Antibody variants against a VapC family toxin

The target is a type II toxin-antitoxin system VapC family toxin from Nevskiaceae: MAVAVVDCSAFIACTLPDERPPPALPQALARVDFVVPALWPTEVANALWVALRKGRADDITLEVARRSLRSRTIEIEPSSIDRSLGDTLALAQRHQLTVYDASYLELALRRRIPLATLDEALAAAAAKVGVARL

The starting antibody Fv, numbered sequentially along each chain, is: VH: QVQLQQSAAELARPGASVKMSCKASGYTFTNYTMHWVKQRPGQGLEWIGYIWAGFDLTEYNQNFKDKTTLTADKSSSTAYMQLNSLTSEDSAVYYCARLDDDNNLVYWGQGTLVTVSA VL: DIVLTQSPASLAVSLGQRATISCRASESLLILSKYRLNWFQQTPGQPPKLLIYGVSNLQSGVPARFSGSGSGTDFSLNIHPMEEDDTAMYFCQQTSFRPYTFGGGTKLEIK

All structures and binding effects here are model predictions, and experiments might show something different.

The first variant is light-chain Phe97→Gln + Tyr100→Ser, both in CDR-L3. Phe97 packs against the target's helical residues Arg94 and Val129, while Tyr100 has no steady target contact. The result is a large predicted loss, and the complex cannot be placed reliably. Losing the ring at 97 is a plausible cause, though Tyr100 could matter indirectly.

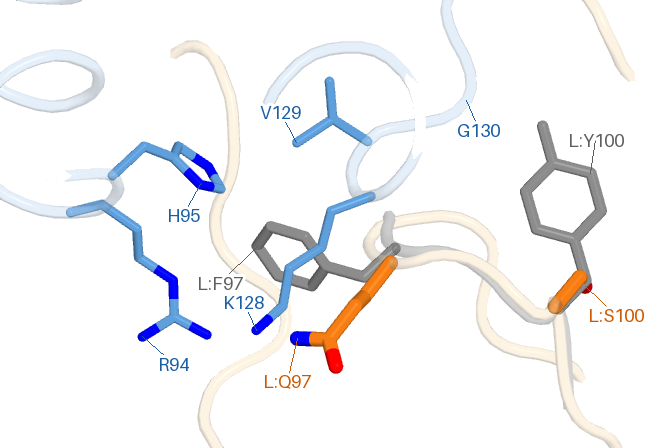
Light-chain Phe97→Gln + Tyr100→Ser near target Arg94 and Val129, with old side chains gray, new ones orange and target residues blue. In every panel, a dashed line is a polar contact in that particular model; the description keeps to bonds found in a majority of the models.

Next comes heavy-chain Asp101→Pro + light-chain Leu30→Asp. Asp101, in CDR-H3, hydrogen-bonds through its backbone to target Arg112, and Leu30, in CDR-L1, only grazes target Arg94. The pair scores far below the parent sequence, with no dependable binding geometry. Proline may distort the backbone behind that bond, but the new light-chain charge could also contribute.

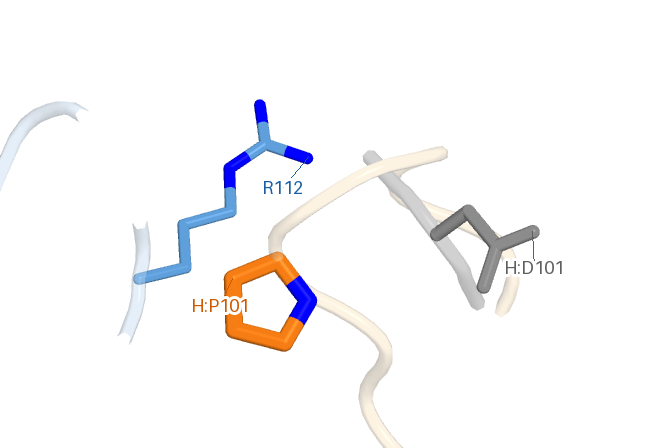
Heavy-chain Asp101→Pro by target Arg112, with the variant overlaid on the parent's pose.

Heavy-chain Phe55→Asn + light-chain Phe97→Gly replaces two aromatic residues. Phe55, in CDR-H2, lies against target Ala2, Val32, Pro114 and Leu134, and Phe97 covers Arg94 and Val129. This variant comes out far behind in the prediction, and its position on the target is uncertain. Stripping nonpolar surface from two separate patches probably leaves too little packing.

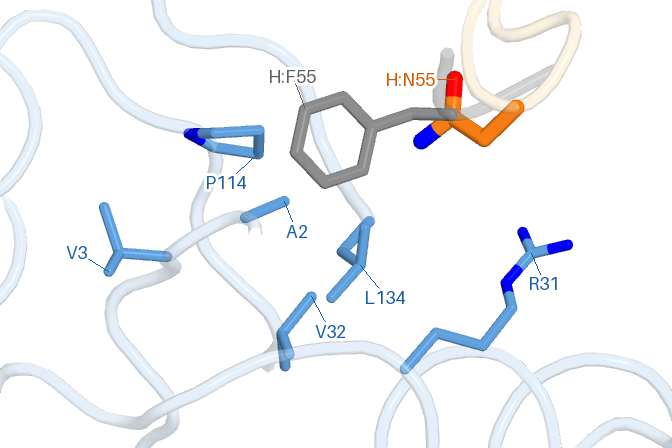
Heavy-chain Phe55→Asn near target Ala2, Val32, Pro114 and Leu134, overlaid on the parent's pose.

Light-chain Glu27→Ala + Phe97→Leu alters two neighbors of target Arg94: Glu27 forms a salt bridge with it, and Phe97 packs against it. The predicted effect is strongly negative, and no convincing complex emerges. Alanine cannot pair with the charge, and leucine lacks a flat ring to lay against arginine, so either change could be responsible.

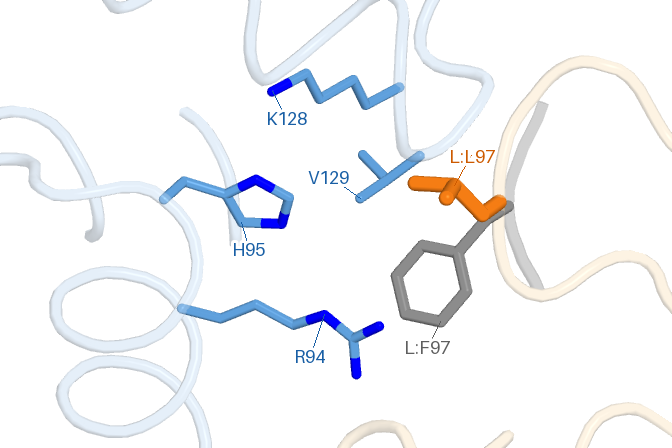
Light-chain Phe97→Leu near target Arg94 and Val129, superimposed on the parent's pose.

In heavy-chain Asn103→Thr + light-chain Ser33→Pro, the outgoing asparagine rests on target Arg112, and the serine hydrogen-bonds to target Asp87 through both backbone and side chain. A large predicted loss follows, without a trustworthy placement. Proline has neither a backbone NH nor a hydroxyl to offer a carboxylate, making it the likelier cause.

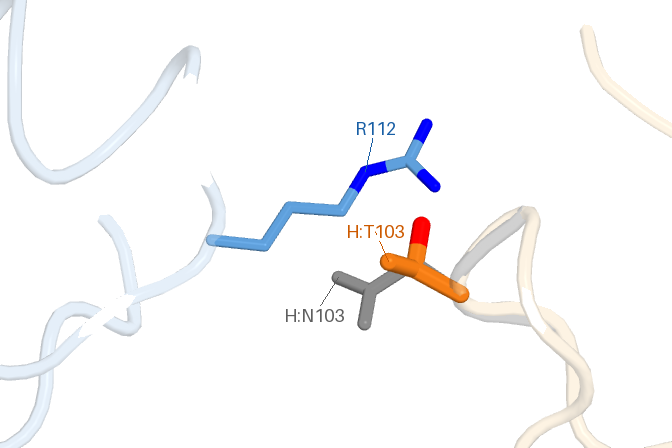
Heavy-chain Asn103→Thr beside target Arg112, superimposed on the parent's pose.

Heavy-chain Trp52→Met + light-chain Arg98→Tyr follows. Trp52 packs on target Pro114, while Arg98 makes a backbone-to-backbone hydrogen bond with target Lys128 and lies against Gly130. The variant scores far below the parent sequence, and its docking is unresolved. Methionine may replace the ring-on-proline contact poorly, or tyrosine may fit badly where the backbones meet.

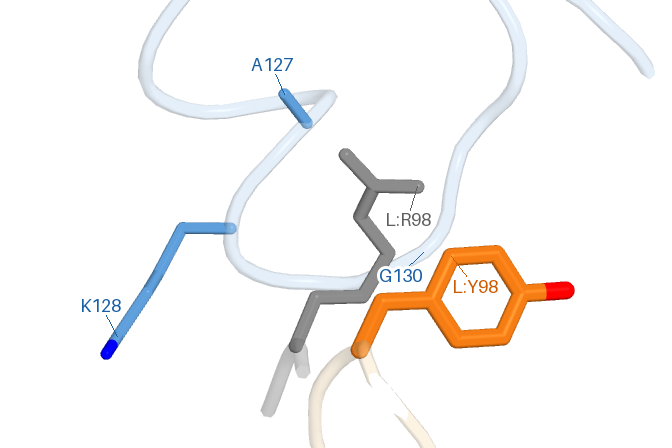
Light-chain Arg98→Tyr with target Ala127, Lys128 and Gly130.

Light-chain Phe97→Tyr + Arg98→His changes the adjacent residues facing target Arg94 and Val129, and Lys128 and Gly130, respectively. This brings a large predicted gain, and the variant becomes the parent sequence. Tyr97 keeps the packing and adds a hydrogen bond to Arg94, His98 preserves the arginine's contacts, and light-chain Ile31 now reaches Val129. The added hydroxyl may help, as may shedding positive charge near Lys128, but their shares cannot be separated.

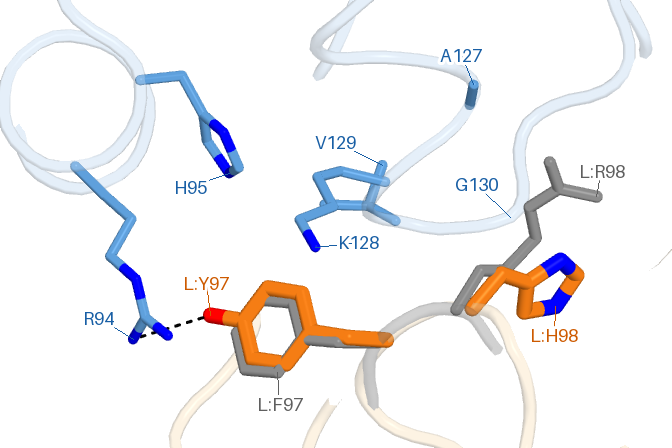
Light-chain Phe97→Tyr + Arg98→His with target Arg94, Lys128, Val129 and Gly130.

On this background comes light-chain Leu32→Glu + His98→Tyr. Leu32 packs against target Asp87, Leu109 and Arg110, and His98 holds the backbone bond to Lys128. The predicted effect is strongly negative, leaving the binding mode undefined. Glutamate would bring like charge close to Asp87 and give up nonpolar packing, while tyrosine at 98 is again suspect.

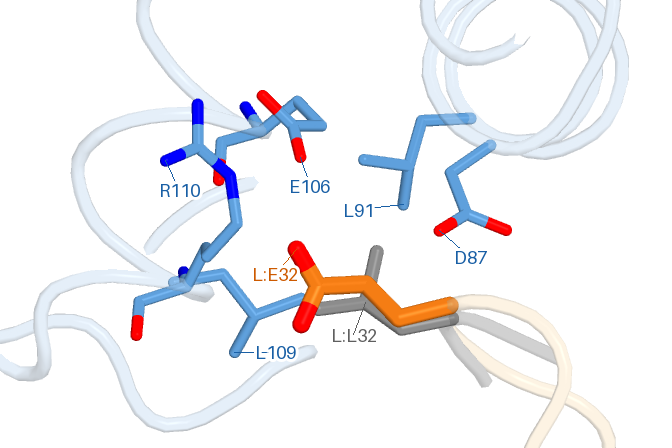
Light-chain Leu32→Glu among target Asp87, Leu91, Glu106, Leu109 and Arg110.

Light-chain Ser28→Ile + Leu30→Phe enlarges two CDR-L1 residues that only brush target Arg94. It comes out behind in the prediction. Ile28 remains marginal, Phe30 has no steady target contact, and light-chain Ile31 picks up target Leu91. These contacts do not explain the loss.

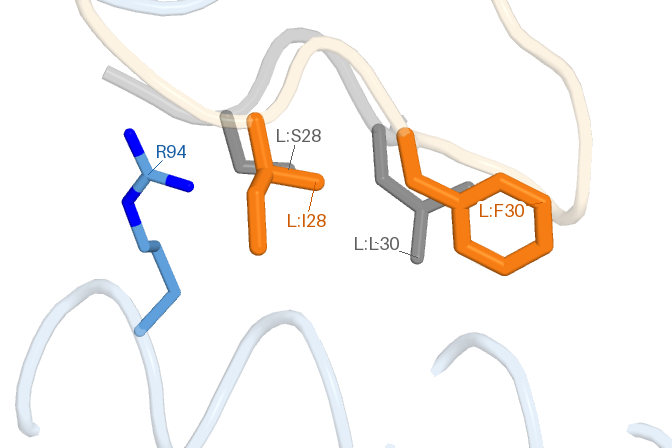
Light-chain Ser28→Ile + Leu30→Phe near target Arg94.

Heavy-chain Asn103→Tyr + light-chain Leu32→Pro replaces the asparagine on target Arg112 and the leucine against Asp87, Leu109 and Arg110. The prediction is a large loss. Tyr103 still meets Arg112, but Pro32 touches Asp87 and Leu91 instead of reaching Leu109 and Arg110, and light-chain Ser33 loses its backbone bond to Asp87. Heavy-chain Trp52 gains target Ala132 as Leu57 leaves target Pro114. Proline probably reshapes CDR-L1, shifting the fit.

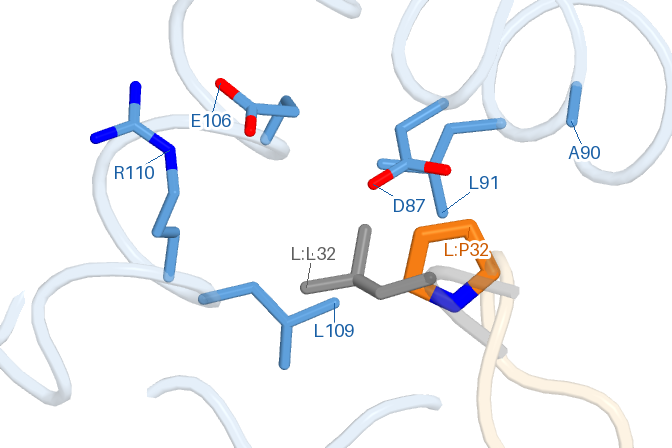
Light-chain Leu32→Pro with target Asp87, Leu91, Leu109 and Arg110.

With heavy-chain Asp102→Leu + light-chain Tyr97→Arg, the aspartate being replaced hardly contacts target Arg112, and the tyrosine bonds to Arg94 and packs on it and Val129. The variant scores far below the parent sequence, with no credible docked arrangement. Arg97 would face another positive charge, and removing Asp102 may further worsen the electrostatic match.

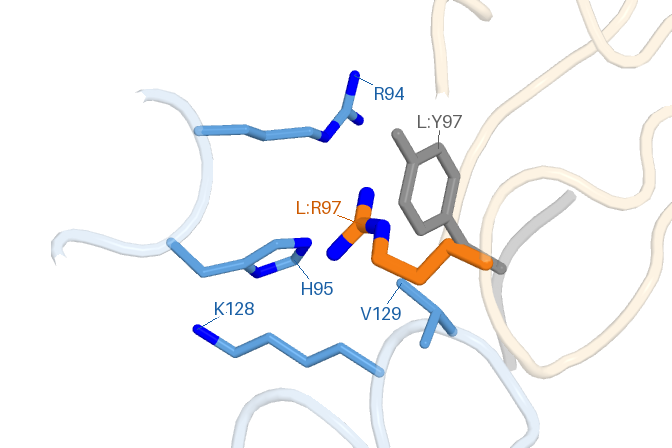
Light-chain Tyr97→Arg near target Arg94, His95, Lys128 and Val129.

Heavy-chain Phe55→Tyr + Asn103→Gly changes the ring now lying on target Ala2, Pro114 and Leu134, and the asparagine on Arg112. The predicted effect is positive, and both mutations are carried forward. Tyr55 packs on Ala2, Val3 and Pro114 and hydrogen-bonds to the backbone of Val3, a strand residue, while Gly103 scarcely touches Arg112. The new bond is a plausible source of the gain, though glycine could also ease the CDR-H3 conformation.

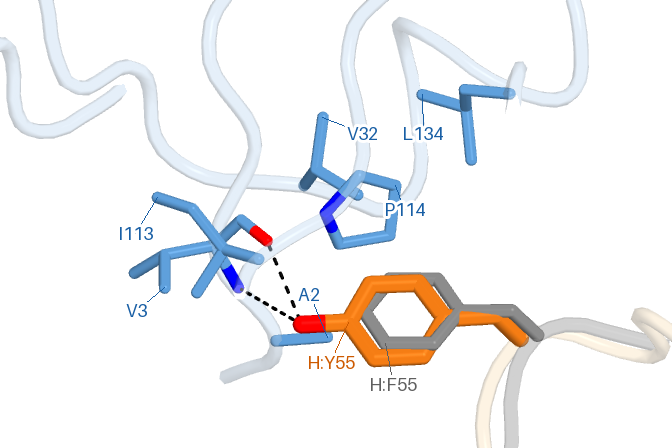
Heavy-chain Phe55→Tyr with target Ala2, Val3, Pro114 and Leu134.

Light-chain Ser33→Tyr + His98→Tyr puts phenol rings at the residues bonded to target Asp87 and Lys128. It comes out far behind in the prediction, and the antibody finds no settled position. Tyrosine is probably too long to reproduce serine's close bonding. Every variant with Tyr98 has also fared badly, although always alongside another mutation.

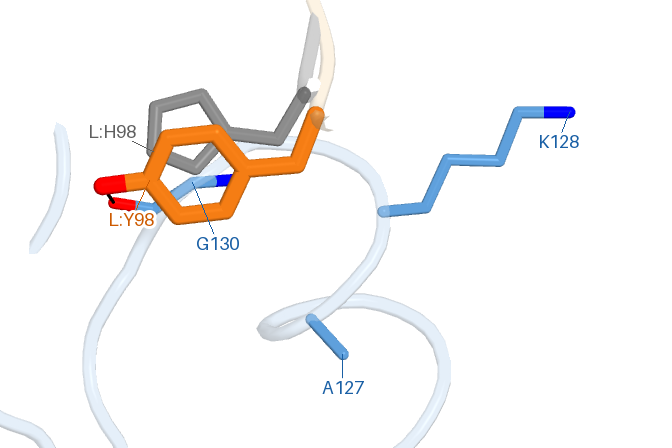
Light-chain His98→Tyr beside target Ala127, Lys128 and Gly130.

Heavy-chain Asp56→Phe + light-chain Ser33→Arg replaces a salt-bridge partner of target Arg31 and the serine bonded to Asp87. The outcome is a large predicted loss. Phe56 packs on Arg31, Arg33 packs and forms a salt bridge with Asp87, and heavy-chain Tyr55 gains Leu134. These contacts apparently do not make up for the original charge pair and serine's hydrogen bonds.

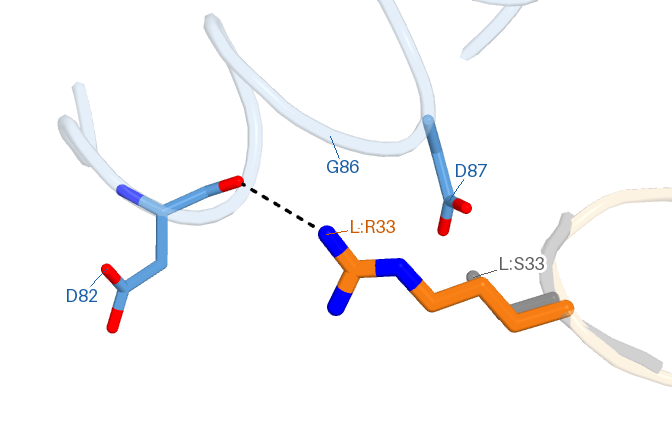
Light-chain Ser33→Arg with target Asp82, Gly86 and Asp87.

Heavy-chain Gly103→Met + light-chain Ile31→Thr alters the glycine at the edge of target Arg112 and the isoleucine packed on Leu109. This scores below the parent sequence. Met103 lies against Arg112 and light-chain Ser28 gains a backbone bond to Arg94, but Thr31 only skims Leu109 and heavy-chain Tyr55 loses its packing on Val3. The smaller, more polar threonine likely covers Leu109 less well, though methionine may share the cost.

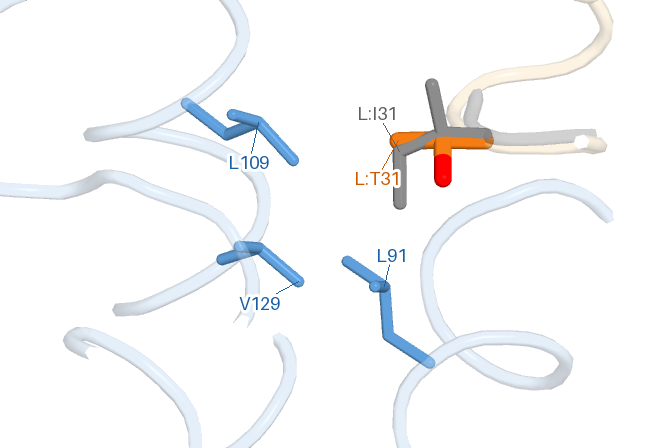
Light-chain Ile31→Thr near target Leu91, Leu109 and Val129.

Light-chain Val55→Ala + Tyr100→Gln changes residues in CDR-L2 and CDR-L3 that have no steady target contact. The variant comes out ahead in the prediction and becomes the parent sequence. Neither new residue engages the target consistently, so contacts offer no explanation; an indirect effect on loop shape is possible.

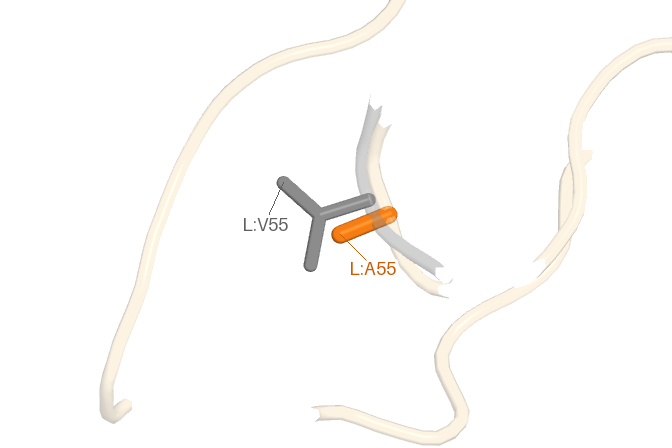
Light-chain Val55→Ala, with no target residue close enough to be drawn.

The best design overall carries heavy-chain Phe55→Tyr + Asn103→Gly and light-chain Val55→Ala + Phe97→Tyr + Arg98→His + Tyr100→Gln. It scores far above the start in the prediction, with a confidently modelled interface. Its sequence is: VH: QVQLQQSAAELARPGASVKMSCKASGYTFTNYTMHWVKQRPGQGLEWIGYIWAGYDLTEYNQNFKDKTTLTADKSSSTAYMQLNSLTSEDSAVYYCARLDDDGNLVYWGQGTLVTVSA VL: DIVLTQSPASLAVSLGQRATISCRASESLLILSKYRLNWFQQTPGQPPKLLIYGASNLQSGVPARFSGSGSGTDFSLNIHPMEEDDTAMYFCQQTSYHPQTFGGGTKLEIK

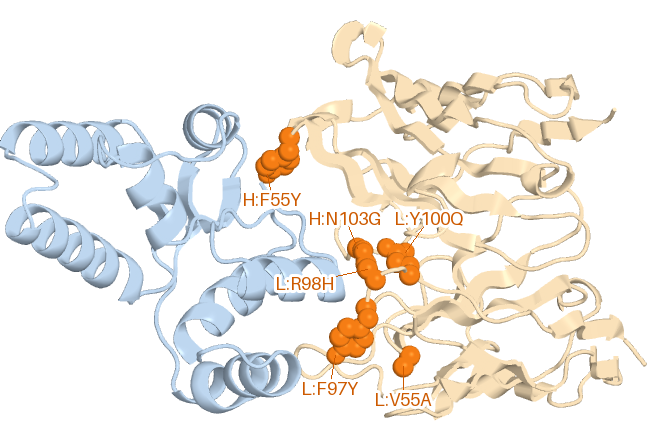
The final complex, with the target pale blue, the antibody pale orange and side chains that differ from the start as orange spheres.

Because every variant pairs two mutations, preferences at single positions remain inferences. The predictions favor aromatic rings that can also hydrogen-bond: light-chain Tyr97 against target Arg94 and Val129, and heavy-chain Tyr55 against Ala2, Pro114 and Leu134, bonding to the Val3 backbone. They favor keeping nonpolar packing from heavy-chain Trp52 on Pro114 and light-chain Ile31 and Leu32 around Leu109.

On the polar side, the predictions favor acids at heavy-chain 56 and light-chain 27, opposite target Arg31 and Arg94, and a small serine at light-chain 33 for Asp87. The backbone bonds from heavy-chain Asp101 to Arg112 and light-chain His98 to Lys128 are worth preserving, while heavy-chain 103 needs no side chain. The changes to avoid are proline at heavy-chain 101 or light-chain 32 and 33, loss of the ring at heavy-chain 55 or light-chain 97, bulk at light-chain 33, tyrosine at light-chain 98, and new like charges facing Asp87 or Arg94.